# Side-chain changes in a minibinder against an Aquirufa CoA pyrophosphatase

The target is CoA pyrophosphatase from Aquirufa.

Target sequence: MKEFEPFKQIYRQILQKPEIKENAKQAAVAVLWVEIDEQEPHLILIERNQYDGHHSGQMALPGGKMDPTDQDLRETAAREVLEEIGVEIDSTSLEYITEHWIHVSNYWMTAFSIRINKKLSYDLNKREINRIFEIPVSFFQDSANLQPFEVSYDGNKILSPSFVYEGNLIWGATALIMYQLFHAEDN

Starting binder sequence: SLERAKDVLSPENYDRLSDLLYSYISGQSKLTQKETVAEIKEIVGGNISSETKDLISKMEEVAKDGKDTNRFNVLFAKLFNVIREAQEEAQQ

Backbone model:
Amino acid sequence: MKEFEPFKQIYRQILQKPEIKENAKQAAVAVLWVEIDEQEPHLILIERNQYDGHHSGQMALPGGKMDPTDQDLRETAAREVLEEIGVEIDSTSLEYITEHWIHVSNYWMTAFSIRINKKLSYDLNKREINRIFEIPVSFFQDSANLQPFEVSYDGNKILSPSFVYEGNLIWGATALIMYQLFHAEDN
Amino acid sequence: SLERAKDVLSPENYDRLSDLLYSYISGQSKLTQKETVAEIKEIVGGNISSETKDLISKMEEVAKDGKDTNRFNVLFAKLFNVIREAQEEAQQ
């Protein structure tokens, strides 16, 4: 997508500045790729709670901040998935996808994926999570669902990827990860 | 279209709208939905396309009770994309 090339250039520049990552707090998220038998595979997104009341929760991948008890970011992702949606995953089976600087909060977010071939049973942490979405992979694959969204990223106004699923805006790092998985040409 | 030409903003007002969108969606803004719509209307003015007017009207309707943040955000993002596309067409 040519309209996202300026964002991709800034993203590459940030990756070449190791001091940004070194000075950031660490976070991890997990793309749970669920494929049961011959059914269409789906990904798990969550709607997070907002504490100040004028925003409903934002669509996000399950995950969170690195904790002192975590041995690595894969453990962070697995622990947060269990805490947020009650799903137990083997952290050693998580595979690296990408990483992204969330400049507003100064978090360096690392994204992992895992393939799951069994039906999931959820136990939602209702204090943090409003609800869960099982979104067909085909939704993200369809470029007609990909929309530009203007963001301010490290002082720059650029177009970034976004999606709208059943009336819910997916933007920011979550949408970027989906774009990178399904629409980005070899980087 | 000639109707879309009505949505061409000055560079200053385009930047104001862009900043408002990002600050509101990211949670940096303290404006309510009603206050946000009022700011949008001031920025874009009254001589706008029927599509833009319709989007603003839908945002006003959602803002009445202020509870459907997801719907409001989707409408705001659509509004901005209509405006952005108008600028791009004007530059061709």

All structures and binding outcomes here are predicted by computation, not measured.

## Variant 1: V74H

Binder Val74, on helix 5, rests against the target's Val164, Asn168 and Leu169. The predicted effect of V74H on affinity is detrimental, so the starting design remains the reference, the best design so far. No reliable bound structure emerges. A larger, polar ring probably fits this mostly nonpolar patch poorly.

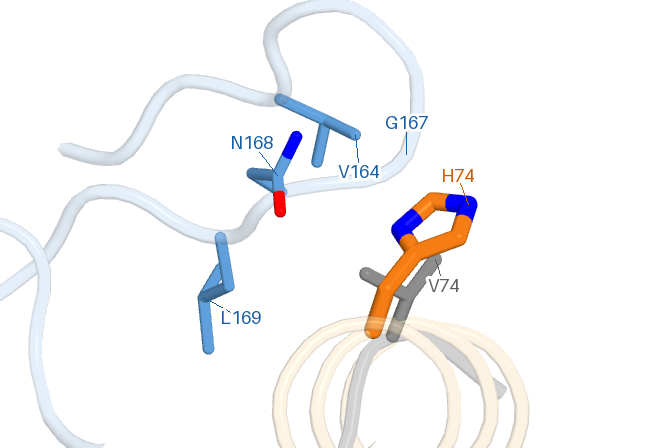
V74H, with the old side chain in gray, the new one in orange, and target Val164, Gly167, Asn168 and Leu169 in blue. These views use one predicted model apiece and draw its polar contacts as dashes; the text follows the consensus of the predictions, so the two can differ.

## Variant 2: R84Y

Further along helix 5, binder Arg84 lies against target Pro148 and Leu159. The binder bearing R84Y is predicted to stick less well than the reference. Its placement is uncertain, but a rigid ring may be unable to follow the surface as flexible arginine does.

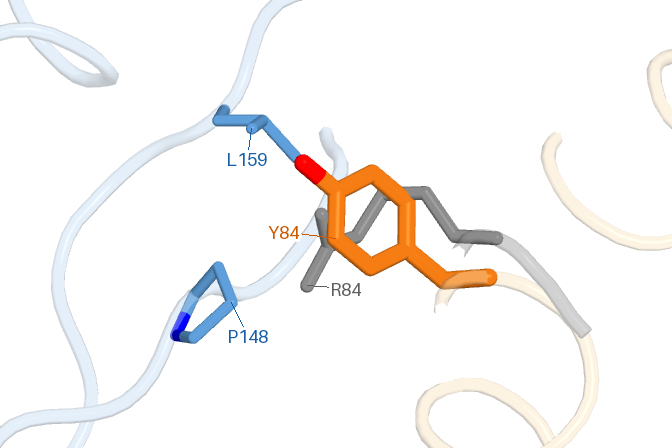
R84Y beside target Pro148 and Leu159.

## Variant 3: Y24G

Binder Tyr24, on helix 2, meets target His55 through packing and a backbone hydrogen bond. Against the target, the Y24G variant is expected to perform worse than the reference. The complex is not modelled with confidence. Glycine removes the ring and may also loosen the helix.

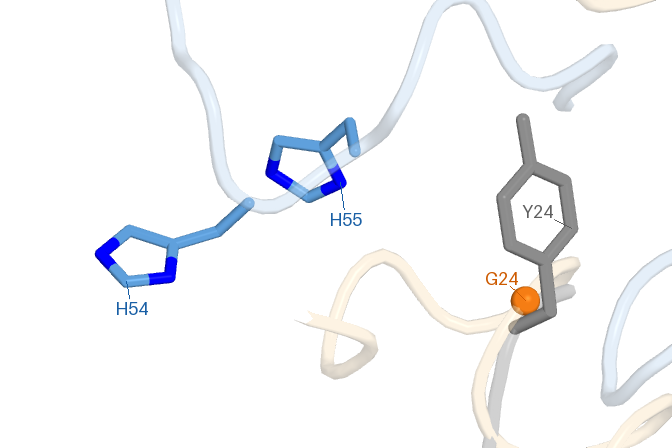
Y24G beside target His54 and His55.

## Variant 4: R84M

This change puts flexible, uncharged methionine where binder Arg84 touches target Pro148 and Leu159. In a word, the prediction for R84M is worse. There is no dependable structure to inspect, but the result suggests that flexibility alone cannot replace arginine.

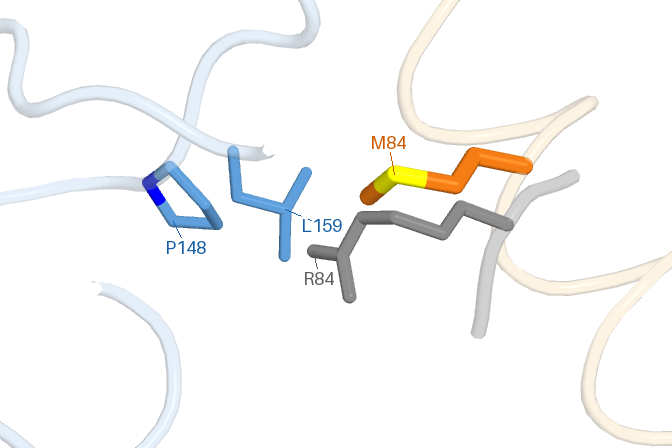
R84M with target Pro148 and Leu159.

## Variant 5: S18T

Binder Ser18, on helix 2, hydrogen-bonds to target Glu150 and touches Lys157. The computed call on S18T is worse than the reference. How the variant would sit is unclear. Threonine keeps the hydroxyl, but its extra methyl may crowd the site or turn that hydroxyl away.

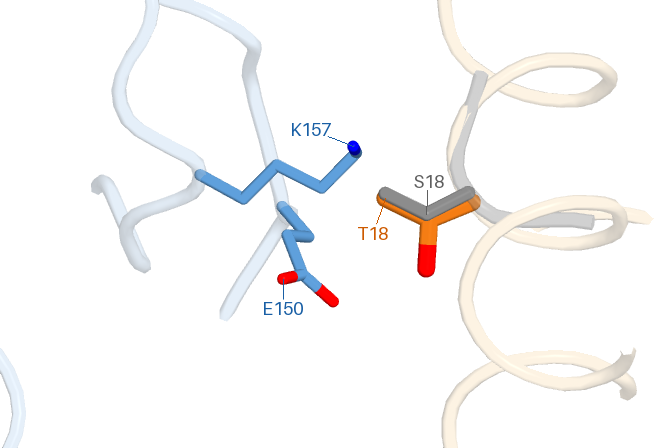
S18T with target Glu150 and Lys157.

## Variant 6: N73I

Binder Asn73, on helix 5, only grazes target Leu169. With N73I, predicted binding is weakened relative to the reference. The variant finds no convincing position, and so marginal an original contact does not explain the loss.

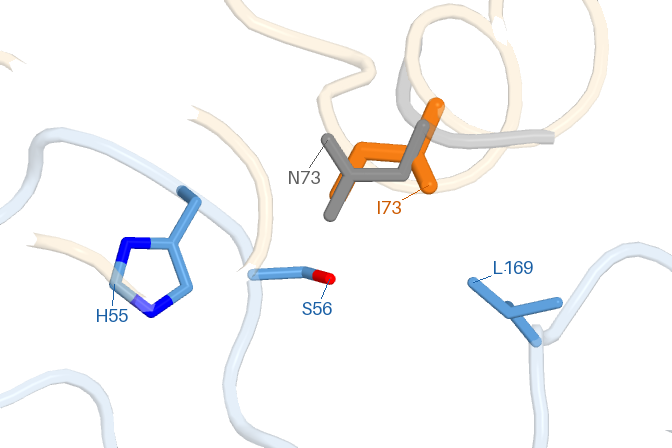
N73I near target His55, Ser56 and Leu169.

## Variant 7: I25K

Binder Ile25, on helix 2, nestles against target Phe149, Leu169 and Trp171. The expected effect of I25K on affinity is detrimental. The bound arrangement is unresolved. Placing a charge among these hydrophobic side chains probably strips it of water without offering a partner.

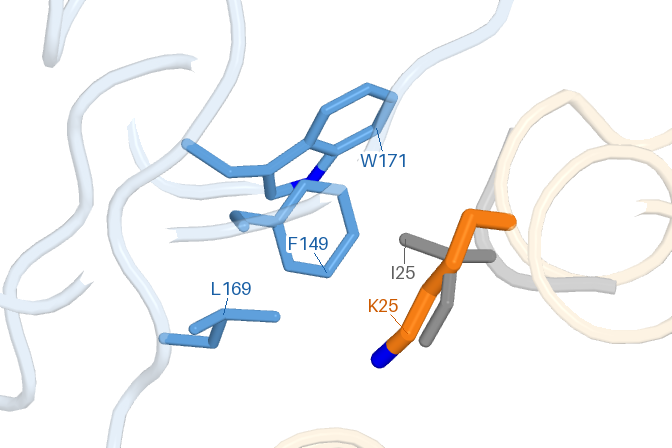
I25K laid onto the earlier design's pose, with target Phe149, Leu169 and Trp171.

## Variant 8: R84L

Here binder Arg84 gives way to leucine, which is nonpolar like its target neighbours Pro148 and Leu159. The binder bearing R84L is modelled as sticking less well than the reference. No trustworthy contacts can be read. Arginine's reach or charge may matter more than a hydrophobic match.

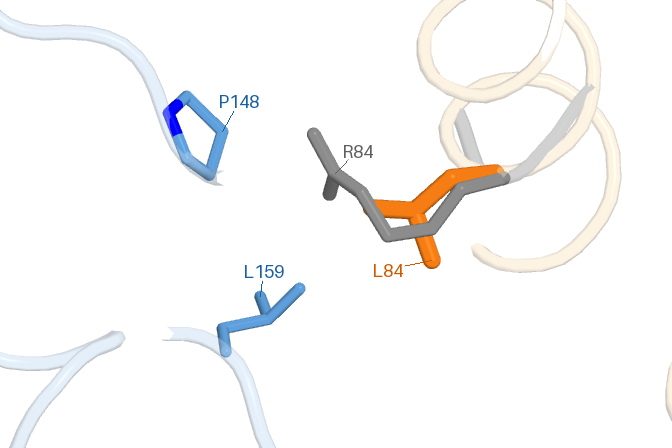
R84L laid onto the earlier design's pose, with target Pro148 and Leu159.

## Variant 9: D19Q

Binder Asp19, on helix 2, forms a salt bridge with target Lys157. The D19Q variant is predicted to perform worse than the reference. Its docking is uncertain. Glutamine can hydrogen-bond but is neutral, so the lost charge pairing is the likely cost.

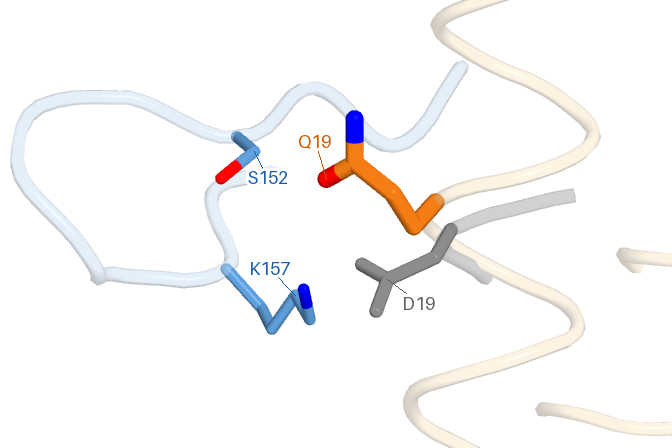
D19Q beside target Ser152 and Lys157.

## Variant 10: A77F

Binder Ala77, on helix 5, presents just a methyl group to target Phe149. Summed up in a word, the prediction for A77F is better, and this variant becomes the reference.

The new ring reaches target Gln147, Pro148, Phe149, Val164 and Leu169, probably covering nonpolar surface that alanine leaves open. Contacts on helix 2 change too. Binder Tyr14 gains a hydrogen bond to target Glu150, while binder Leu21 and Tyr22 stop packing against target Phe149 and Ser152, respectively. Binder Tyr24 loses its backbone hydrogen bond to target His55. The gains appear to outweigh these losses.

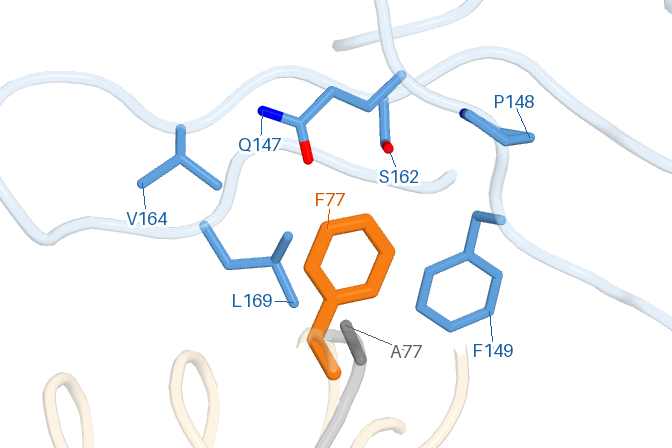
A77F among target Gln147, Pro148, Phe149, Ser162, Val164 and Leu169.

## Variant 11: V74I

In the A77F reference, binder Val74 still touches target Val164, Asn168 and Leu169. The computed call on V74I is worse. The variant cannot be placed reliably. Since both polar histidine and nonpolar isoleucine lose here, space may be the limit.

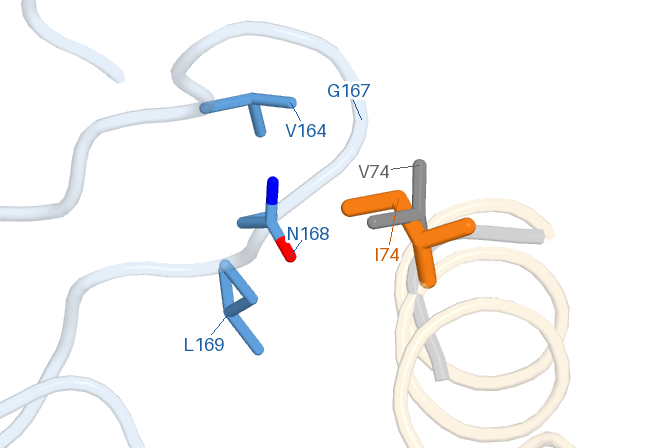
V74I among target Val164, Gly167, Asn168 and Leu169.

## Variant 12: Y14I

Binder Tyr14 now lies against target Glu150 and hydrogen-bonds to it. With Y14I, modelled binding is weakened relative to the reference. Ile14 keeps no steady target contact. Binder Tyr22 regains packing against target Ser152, and binder Thr69 meets target His55 and Ser56, but these apparently cannot make up for the lost ring and hydroxyl.

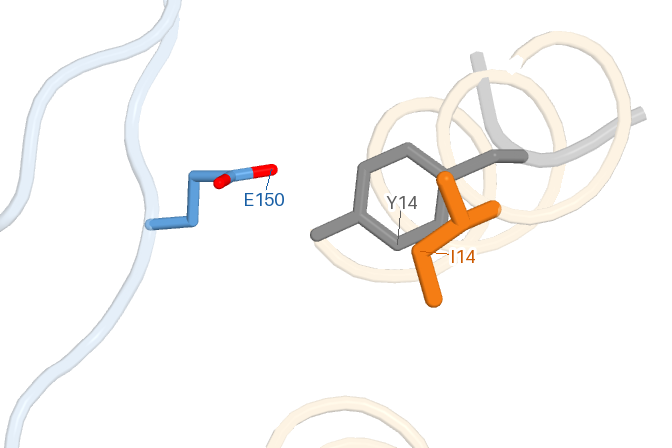
Y14I with target Glu150.

## Variant 13: F80H

Binder Phe80, on helix 5, leans against target Glu150. The predicted effect of F80H on affinity is beneficial, and the reference now carries A77F+F80H.

His80 keeps the same contact, and binder Ser18 regains its packing against target Lys157. A polar ring plausibly suits a carboxylate better than a phenyl ring does, although no hydrogen bond between them appears in this variant.

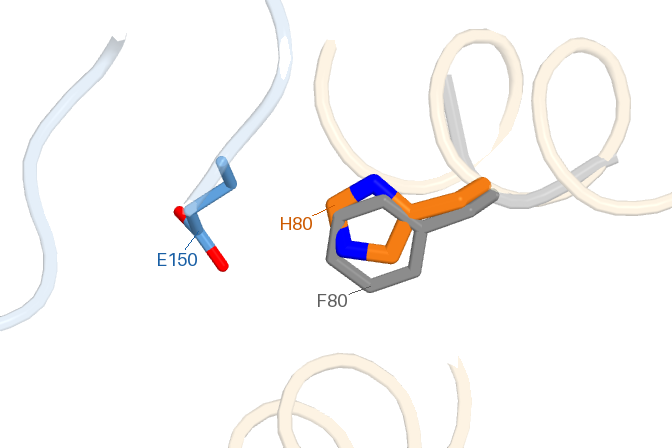
F80H beside target Glu150.

## Variant 14: R84S

In this reference, binder Arg84 rests on target Pro148. The binder bearing R84S is expected to stick far less well than the reference. No credible complex results. Serine lacks both arginine's reach and its charge, either of which could explain why tyrosine, methionine and leucine also fall short.

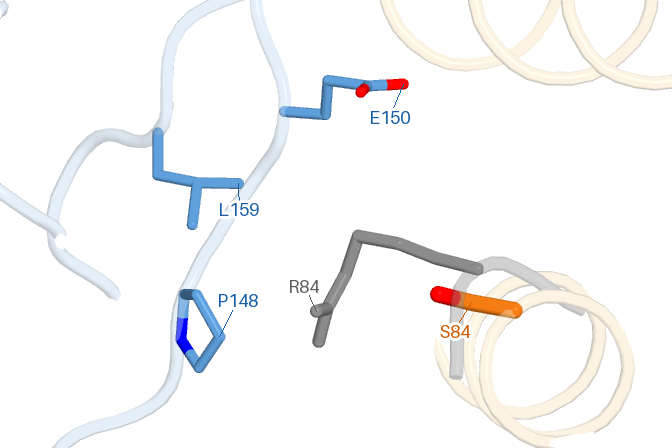
R84S with target Pro148, Glu150 and Leu159.

## Variant 15: N70L

Binder Asn70, on helix 5, hydrogen-bonds to target Glu47 and Asn168. The N70L variant is predicted to perform far worse than the reference.

Leucine touches target Glu47, Gly57, Gln58, Met59 and Asn168, but the hydrogen bonds are gone, and binder Val74 loses contact with target Asn168. Covering polar groups without satisfying them probably costs more than the broader packing returns.

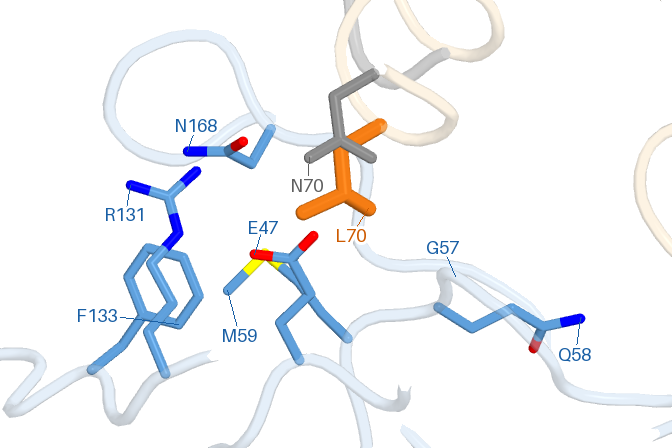
N70L among target Glu47, Gly57, Gln58, Met59, Arg131, Phe133 and Asn168.

## Variant 16: D15H

Binder Asp15, on helix 2, forms a salt bridge with target Lys157 in the starting design but only brushes it in the reference. The computed call on D15H is worse. His15 is similarly peripheral, and binder His80 even gains a hydrogen bond to target Glu150. The contacts do not explain the loss, though removing negative charge near the lysine may contribute.

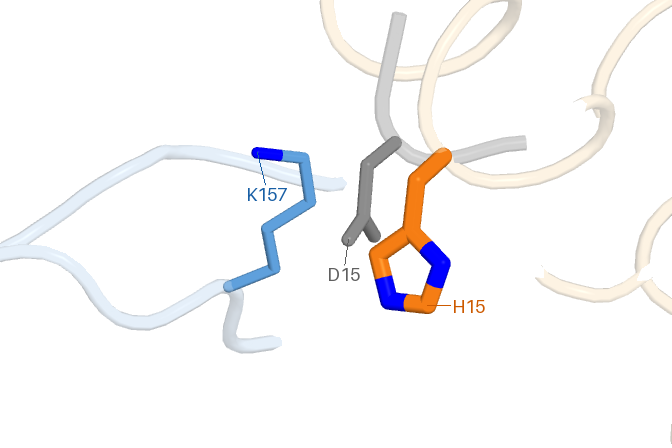
D15H near target Lys157.

## Variant 17: L21S

Binder Leu21, on helix 2, has only glancing contact with target Phe149 in the reference. With L21S, predicted binding is greatly improved, and the change is kept.

Ser21 itself hardly reaches that ring. Instead, binder Tyr22 gains packing against target Phe149 and Ser152, and binder His80 hydrogen-bonds to target Glu150. The benefit is probably indirect: removing a bulky side chain may let its neighbours settle against the target.

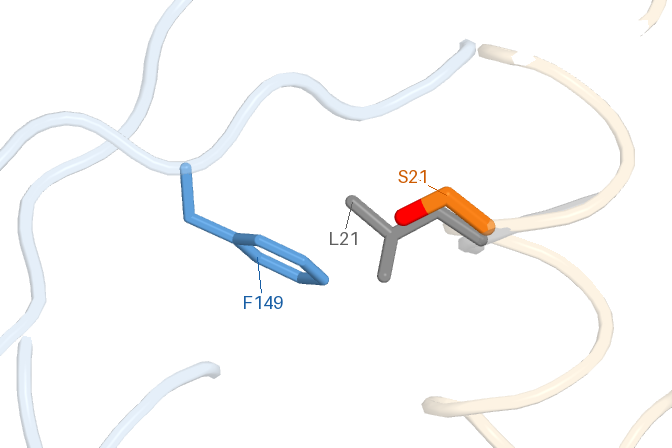
L21S near target Phe149.

## The resulting design

The best design carries L21S+A77F+F80H. It is predicted to bind far better than the starting design, and its interface is modelled with confidence.

Final binder sequence: SLERAKDVLSPENYDRLSDLSYSYISGQSKLTQKETVAEIKEIVGGNISSETKDLISKMEEVAKDGKDTNRFNVLFFKLHNVIREAQEEAQQ

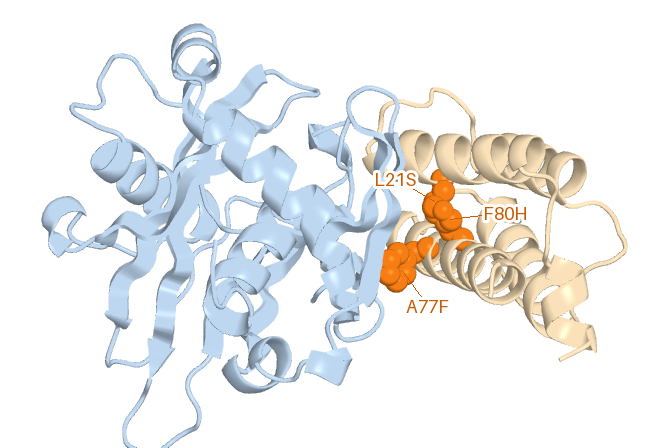
The whole final complex, with the target pale blue, the binder pale orange, and the side chains changed by L21S+A77F+F80H as orange spheres.

## What this target wants from a binder

The predictions favor a hydrophobic centre, built from binder helices 2 and 5, over target Phe149, Val164, Leu169 and Trp171. On the binder, this means a large aromatic at 77, compact valine at 74 and nonpolar isoleucine at 25, with Tyr22 alongside. Small serine is preferred to leucine at 21, at least when Phe77 and His80 are present.

Around that centre, they favor matched polar partners: binder Tyr14, Ser18 and His80 for target Glu150, binder Asp19 for target Lys157, and binder Asn70 for target Glu47 and Asn168. Long, charged arginine outperforms every replacement tried at binder position 84.

The changes to avoid in the binder are extra bulk at 18 or 74, positive charge at 25, and loss of those polar partners, with N70L and R84S bringing the largest predicted penalties. The predictions also favor keeping binder Asp15, Tyr24 and Asn73: none is prominent in the final interface, yet the replacement tried at each fares worse.